# Designing an antibody Fv against an AlpA family phage regulatory protein

The target is a small phage regulatory protein of the AlpA family, from Pseudomonadota.

Target sequence: MVKLTVPSPALPNCLRAKQIAGPILPISLSTWWAGVKSGRYPQPIKLGPRTTVWRRDEILALFDESSGAGAGKH

The binder is an antibody Fv, with each chain numbered sequentially.

Starting design: VH: QVQLQQSGAELMKPGASVKISCKATGYTFTSPDMAWVKQRPGHGLEWIGEIFIVLGLTNYNEKFKGKATFTADTSSNTAYMQLSSLTSEDSAVYYCARDGDDDVPYEYWGQGTTLTVSS VL: DIQMTQTTSSLSASLGDRVTISCRASQDVSNHLNWYQQKPDGTVKLLIYYANSLQSGVPSRFSGSGSGTDYSLTISNLEQEDIATYFCQQDYDWPLTFGGGTKLEIK

Predicted starting complex, target first:
């Protein structure tokens, strides 16, 4: 029997839009792109002209706090 | 690079279920996620969905929810698509496809699997 | 769903010609637009991604252009091996969708 549901121990360190919008966050791809453009979601890291990723930590942080708490304690 | 080898053609009766396999070989830095695409004559290409294997998650085109089910066996690098409650509308060529390195979308395609559903 | 329209379903041209295949999205897809070639034997190959990025191993006579809702694939100096059906595809929003295809024949 083939089982995909065997738990994977961790998210990859870098995630792509297709992995985030839909699979991780229950939102559409276009909602993700609009939020990136507006600043609601983190800006991507460009590893090259064709490689656009986000850090796992930034995506997980979207779940940690209510809006407005920010990481601005420095 | 990566090669995708699909299982052979299938002839099925209405109401049955079928499982199509897609075995990946070769190396990639990207995750082993796999997409599935349907092609009927005169209907072009339809995206069925994608299995995000490392995440353990799936994303289905709403049109195919309840029709298609994706699974994978990471030990054999094989993805599977099961089609249930077959009808003549399911007669098509089915492709698996995978993103490449450097975020290149659907760089790799399987050879296609022909499914014929006839009474 | 984002509808992808290729108004030309079939196209004939001569060897050496320059042809342009059009694709229109029902909404702005922000260059998230790819082009695929399907040979008569069913083999599918990526040609262009992100509107105008040429895939490795694809001849430079293929090029992509456009923005917003209107995109094009151009094939210069047509060769016999270019007999195929060409599909555009958007990966801006779920579900991912394809154009209806443009079948290219060479006179």
């Amino acid at each position: 029997m083939v089982k995909l549901t065997v738990p994977s121990p961790a998210l990859p360190n870098c995630l792509r839009a297709k992995q985030i919008a839909g699979p991780i966050l229950p939102i559409s791809l276009s909602t993700w792109w609009a939020g990136v453009k507006s600043g609601r979601y983190p800006q991507p890291i460009k590893l090259g002209p064709r490689t656009t990723v986000w850090r796992r930590d930034e995506i997980l942080a979207l779940f940690d706090e209510s809006s407005g708490a920010g990481a601005g304690k420095h | 690079q990566v090669q995708l080898q699909q299982s052979g053609a299938e002839l099925m009766k209405p109401g049955a279920s079928v499982k199509i396999s897609c075995k990946a070989t070769g190396y990639t830095f990207t995750s082993p996620d796999m997409a599935w695409v349907k092609q009927r004559p005169g209907h072009g290409l339809e995206w069925i969905g994608e299995i995000f294997i490392v995440l353990g998650l799936t994303n289905y085109n709403e049109k195919f929810k309840g029709k298609a089910t994706f699974t994978a066996d990471t030990s054999s690098n094989t993805a599977y698509m099961q089609l249930s409650s077959l009808t003549s509308e399911d007669s098509a060529v089915y492709y698996c496809a995978r993103d490449g390195d450097d975020d290149v979308p659907y760089e790799y395609w399987g050879q296609g699997t022909t499914l014929t559903v006839s009474s | 769903d984002i509808q992808m329209t290729q108004t030309t379903s079939s196209l004939s041209a001569s060897l050496g010609d320059r042809v342009t295949i059009s694709c229109r999205a029902s909404q702005d897809v922000s260059n998230h637009l790819n082009w695929y070639q399907q040979k008569p034997d069913g083999t599918v190959k990526l040609l262009i991604y992100y509107a105008n990025s040429l895939q490795s191993g694809v001849p430079s006579r293929f090029s992509g252009s456009g923005s917003g809702t209107d995109y094009s694939l151009t094939i210069s100096n047509l060769e016999q091996e270019d007999i195929a059906t060409y599909f555009c595809q958007q990966d801006y929003d779920w579900p991912l969708t394809f154009g209806g295809g443009t079948k290219l024949e060479i006179k």

The site spans helical residues (Lys18, Gln19, Leu29, Ser30, Trp33), loop residues (Arg16, Ala21, Pro23, Ile24, Arg50) and a strand bearing Thr51 and Thr52. Binder residues are labelled VH or VL; unlabelled residues belong to the target.

All structures and binding outcomes here are computed, not measured. Each trial modifies the best design so far, called the reference, and is compared with it.

## Trial 1: VH F52V and D99E

Together, VH F52V and D99E are likely to be detrimental to binding. In the reference, VH Phe52 in CDR-H2 rests against Lys18, Gln19 and Pro23, while VH Asp99 in CDR-H3 forms salt bridges with Arg16 and Lys18. The variant cannot be placed reliably on the target. Valine removes a broad aromatic surface and glutamate extends the charge outward, so either could be responsible. Both are discarded.

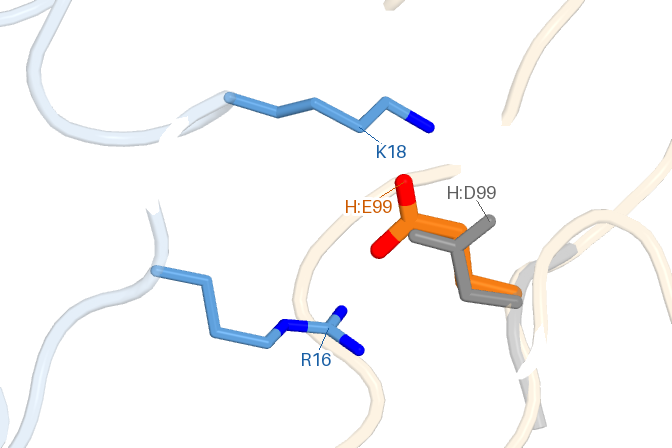
VH D99E near target Arg16 and Lys18, with the variant overlaid on the earlier pose (old side chain gray, new orange, target residues blue). Here and below, any dashes link polar atoms that lie close in one sampled model; the text goes by what most predictions agree on, which may be fewer bonds.

## Trial 2: VH E50D

For the VH E50D variant, predicted affinity falls. VH Glu50 in CDR-H2 forms a salt bridge with Lys18; with aspartate, no dependable binding pose emerges. The charge is preserved but the side chain is one methylene shorter, which suggests that reach matters. Glutamate stays.

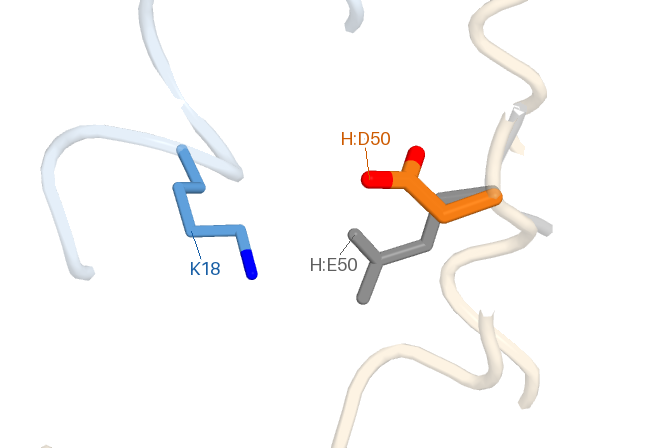
VH E50D near target Lys18, with the variant overlaid on the earlier pose.

## Trial 3: VH L57A and VL N31D

Combining VH L57A with VL N31D raises predicted affinity. VH Leu57 in CDR-H2 lies against Pro23, which alanine only grazes. VL position 31 in CDR-L1 makes no persistent contact as either residue. An added negative charge might suit this basic site, but the contacts do not explain the gain, and neither substitution can be credited alone. Both enter the reference.

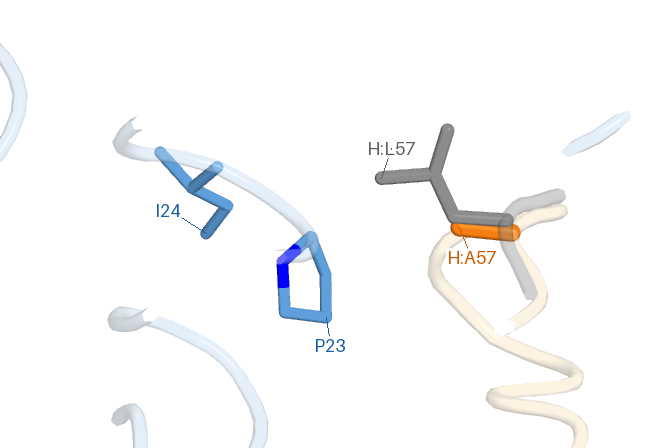
VH L57A beside target Pro23 and Ile24.

## Trial 4: VL S53R

After VL S53R, the binder is expected to hold the target about as tightly as the reference does. Neither serine nor arginine at this CDR-L2 position engages the target consistently, which fits the level result. The substitution is not adopted.

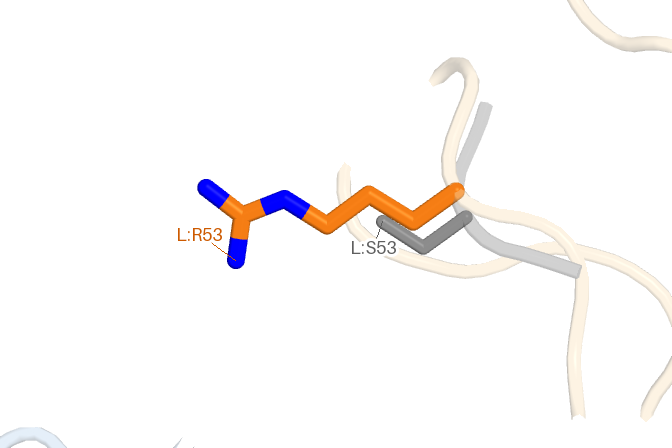
VL S53R, with no target residue near enough to draw.

## Trial 5: VH L55F

In the VH L55F variant, the modelled association is weaker. VH Leu55 in CDR-H2 nestles against Leu11, Gln19 and Ile24. Phenylalanine keeps Leu11 and Gln19 and reaches Val6, Pro12 and Pro23, but gives up Ile24. Meanwhile, VH Asp33 loses its hydrogen bond to Gln19, and VH Val54 loses contact with Pro12. The larger ring apparently disturbs its neighbors, so leucine is retained.

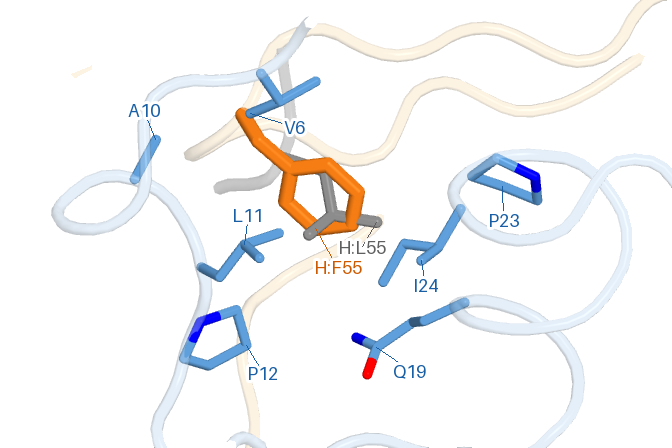
VH L55F among target Val6, Leu11, Pro12, Gln19, Pro23 and Ile24.

## Trial 6: VH P32K

VH P32K is likely to benefit binding. Neither residue at this CDR-H1 position makes lasting contact with the target. However, VH Asp103 in CDR-H3 now lies against Thr52 and hydrogen-bonds to its backbone. The effect seems indirect: replacing a rigid proline may let adjacent loops settle differently. This variant becomes the reference.

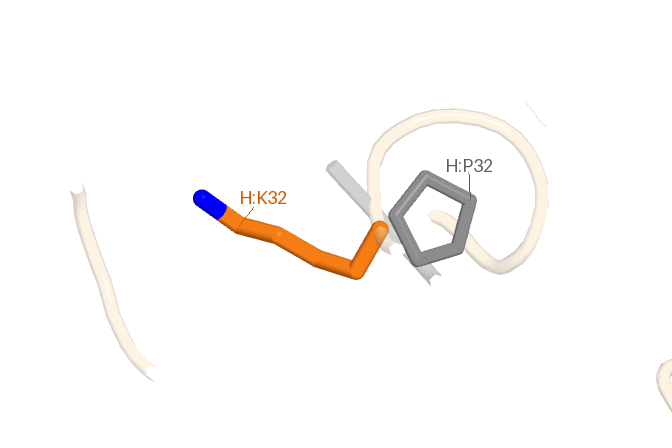
VH P32K, with no target residue within drawing range.

## Trial 7: VH F52I

For the VH F52I variant, predicted affinity falls sharply. VH Phe52 spans Lys18, Gln19 and Pro23, whereas the isoleucine variant has no reliable pose. Hydrophobicity alone seems insufficient: a branched side chain probably cannot reproduce the ring's flat packing surface. Phenylalanine stays.

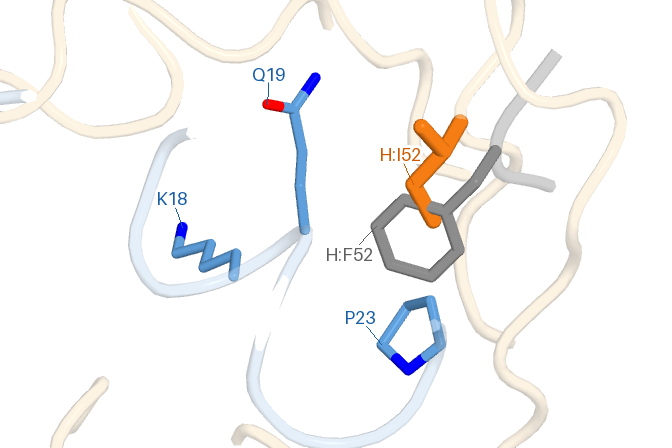
VH F52I beside target Lys18, Gln19 and Pro23.

## Trial 8: VL L96K

VL L96K greatly lowers predicted affinity. VL Leu96 in CDR-L3 only brushes Lys18, yet with lysine the complex cannot be modelled with confidence. A positive charge here plausibly repels Lys18 or competes for its acidic partners. The reference is unchanged.

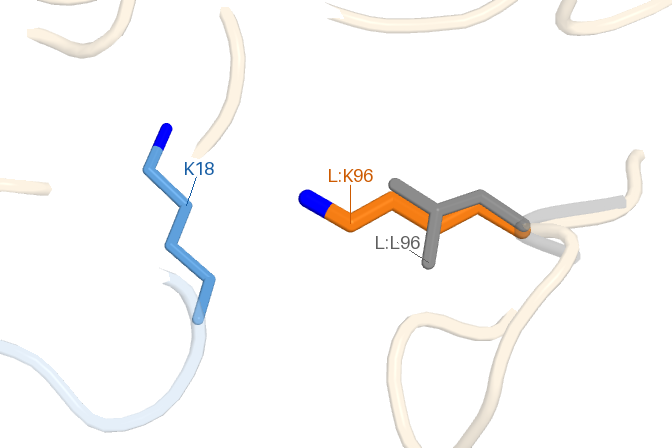
VL L96K near target Lys18.

## Trial 9: VH D33N

After VH D33N, the binder is expected to hold the target far more loosely. VH Asp33 in CDR-H1 forms a salt bridge with Arg16 and a hydrogen bond with Gln19; the asparagine variant's placement is uncertain. Asparagine is similar in size and can still hydrogen-bond, so the lost charge is the likely cause. Aspartate is retained.

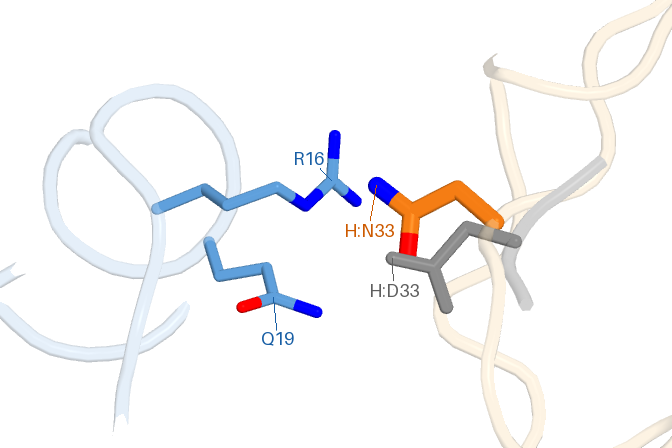
VH D33N near target Arg16 and Gln19, with the variant overlaid on the earlier pose.

## Trial 10: VL W94E

In the VL W94E variant, the modelled association is weaker. VL Trp94 in CDR-L3 covers Lys18, Ser28 and Leu29 and hydrogen-bonds to the Ala21 backbone. Glutamate merely skims Lys18 and Leu29, although VH Glu50 gains packing against Lys18. Even beside a lysine, an acid apparently cannot replace the indole's surface and hydrogen-bond donor. Tryptophan stays.

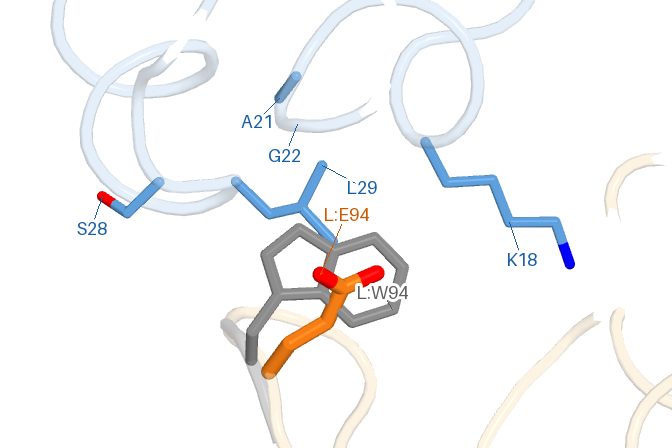
VL W94E among target Lys18, Ala21, Ser28 and Leu29.

## Trial 11: VL Y49S

VL Y49S is likely to be neutral for binding. The framework residue VL Tyr49 lies against Arg50 and hydrogen-bonds to it; serine does neither. VH Val104 gains contact with Arg50, perhaps compensating, while VH Asp103 loses its hydrogen bond to the Thr52 backbone. The tyrosine appears dispensable here, but with no gain the reference stands.

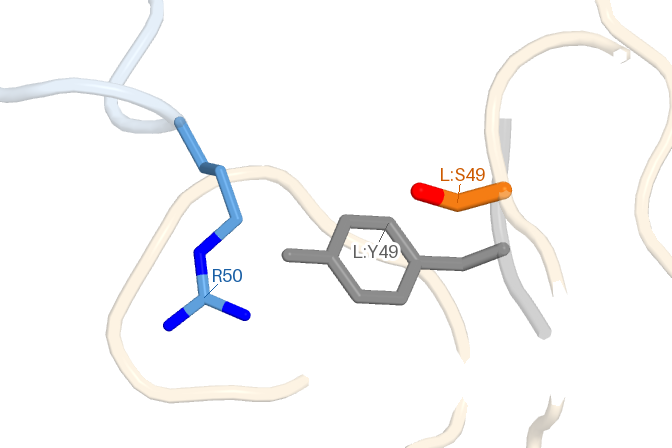
VL Y49S near target Arg50.

## Trial 12: VL S53R

With VL S53R made on the current reference, predicted affinity rises. Where serine makes no sustained contact, VL Arg53 packs against Arg50, and VL Tyr49 loses that packing. The like charges are close, but arginines can stack their flat guanidinium groups. In addition, VH Asp102 gains a backbone hydrogen bond to Arg16, and VH Asp103 a salt bridge with it; these may outweigh any repulsion.

The same substitution was neutral in trial 4, before VH P32K, so its value seems to depend on context. It now joins the reference.

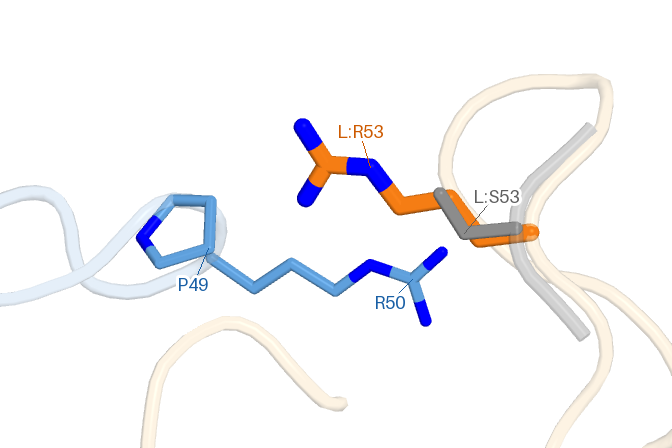
VL S53R beside target Pro49 and Arg50.

## Trial 13: VH Y106W and VL W94Y

Pairing VH Y106W with VL W94Y lowers predicted affinity considerably. VH position 106 in CDR-H3 only grazes Lys18 as either residue. VL Tyr94 keeps the Leu29 contact and hydrogen-bonds to the Lys18 and Ala21 backbones, but lacks tryptophan's packing against Lys18 and Ser28.

The pose shifts: Arg16 trades its salt bridge with VH Asp103 for bridges with VH Asp33 and VH Asp99, and Arg50 meets VH Val104 instead of VL Arg53. Lost indole packing would fit trial 10, but the two substitutions cannot be separated. Neither is kept.

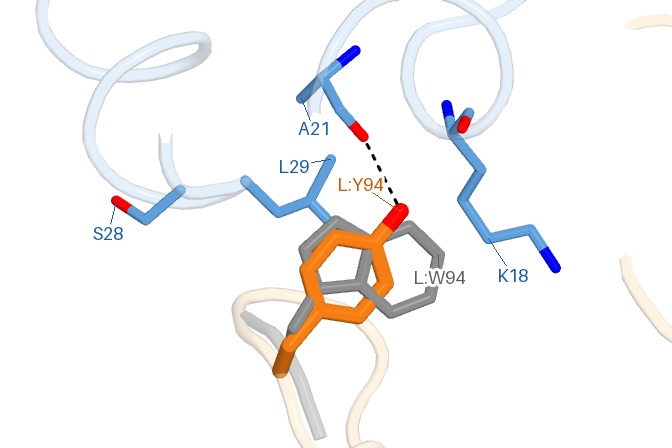
VL W94Y among target Lys18, Ala21, Ser28 and Leu29.

## Trial 14: VH F52W and N59K

After VH F52W and N59K, the binder is expected to hold the target much more loosely. It adopts a different pose, in which VH Trp52 meets Lys46 instead of Lys18, Gln19 and Pro23. Also in CDR-H2, VH Lys59 lacks asparagine's marginal contact with Val2. Tryptophan may be too bulky, or the added positive charge may suit the basic site poorly. Both are discarded.

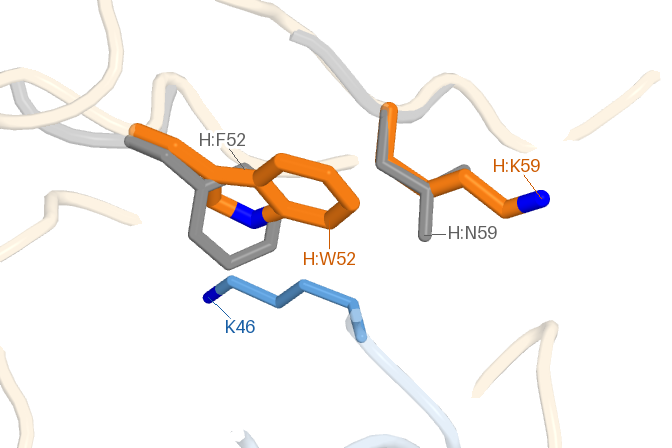
VH F52W and N59K, with target Lys46 drawn and the old binder overlaid on the new pose.

## Trial 15: VL Y49L and Y92R

With VL Y49L and Y92R, the modelled association is far weaker. VL position 49 only skims Arg50 before and after. VL Tyr92 in CDR-L3 lies against Ser30 and Trp33 and shares a main-chain hydrogen bond with Ser30; arginine keeps only the Trp33 contact. VL Arg53 also leaves Arg50, and Arg16 switches its salt bridge from VH Asp103 to VH Asp99.

Trial 11 casts suspicion on Y92R, but it used another residue and an earlier reference, so Y49L may contribute. Neither is kept.

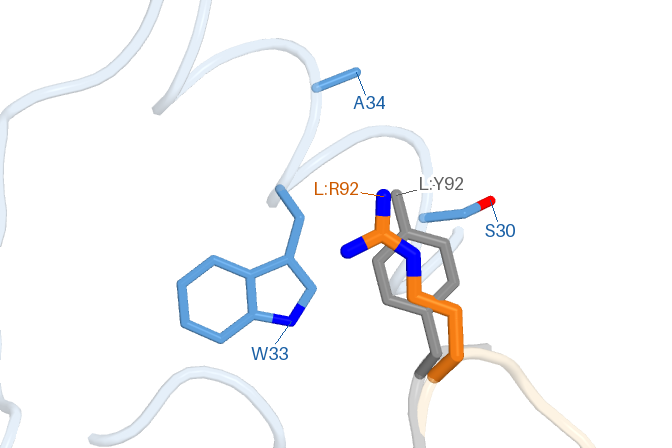
VL Y92R beside target Ser30, Trp33 and Ala34.

## The final design

The best design comes from trial 12 and carries VH P32K, VH L57A, VL N31D and VL S53R. It is predicted to bind far better than the starting design, with moderate confidence in the modelled interface.

Final design: VH: QVQLQQSGAELMKPGASVKISCKATGYTFTSKDMAWVKQRPGHGLEWIGEIFIVLGATNYNEKFKGKATFTADTSSNTAYMQLSSLTSEDSAVYYCARDGDDDVPYEYWGQGTTLTVSS VL: DIQMTQTTSSLSASLGDRVTISCRASQDVSDHLNWYQQKPDGTVKLLIYYANRLQSGVPSRFSGSGSGTDYSLTISNLEQEDIATYFCQQDYDWPLTFGGGTKLEIK

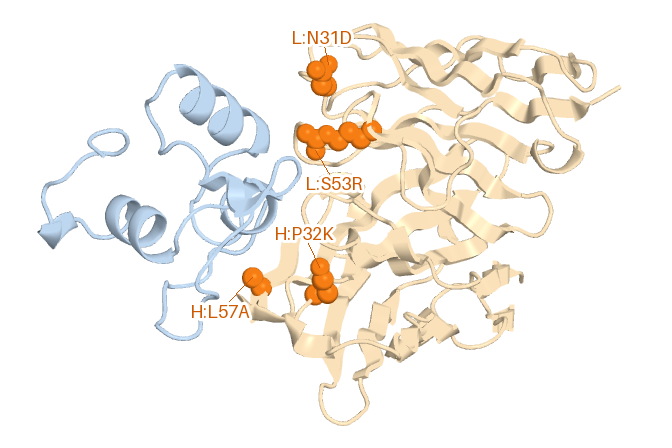
The final complex, with the target pale blue, the binder pale orange and the substituted side chains as orange spheres.

## What this target wants from a binder

The predictions favor well-placed acids around the basic patch: VH Glu50 and VH Asp99 at Lys18, VH Asp103 at Arg16, and VH Asp33 hydrogen-bonding to Gln19. VH Asp102 and VH Asp103 also engage the strand at Thr51 and Thr52, while VL Asp93 hydrogen-bonds to Ser30 and the Leu29 backbone.

They also favor closely fitted packing: VH Phe52 across Lys18, Gln19 and Pro23, VH Leu55 against Leu11 and Ile24, VL Trp94 over Lys18 and Leu29, and VL Tyr92 and VL His32 against Trp33. At the periphery, lysine at VH 32, arginine at VL 53 in that background, and VH Ala57 together with VL Asp31 are preferred.

The predictions disfavor shortening VH Glu50, neutralizing VH Asp33, enlarging VH Leu55 or placing lysine at VL 96, beside Lys18. Every variant replacing VH Phe52, VL Tyr92 or VL Trp94, alone or in combination, also has lower predicted affinity, so these aromatics are best preserved.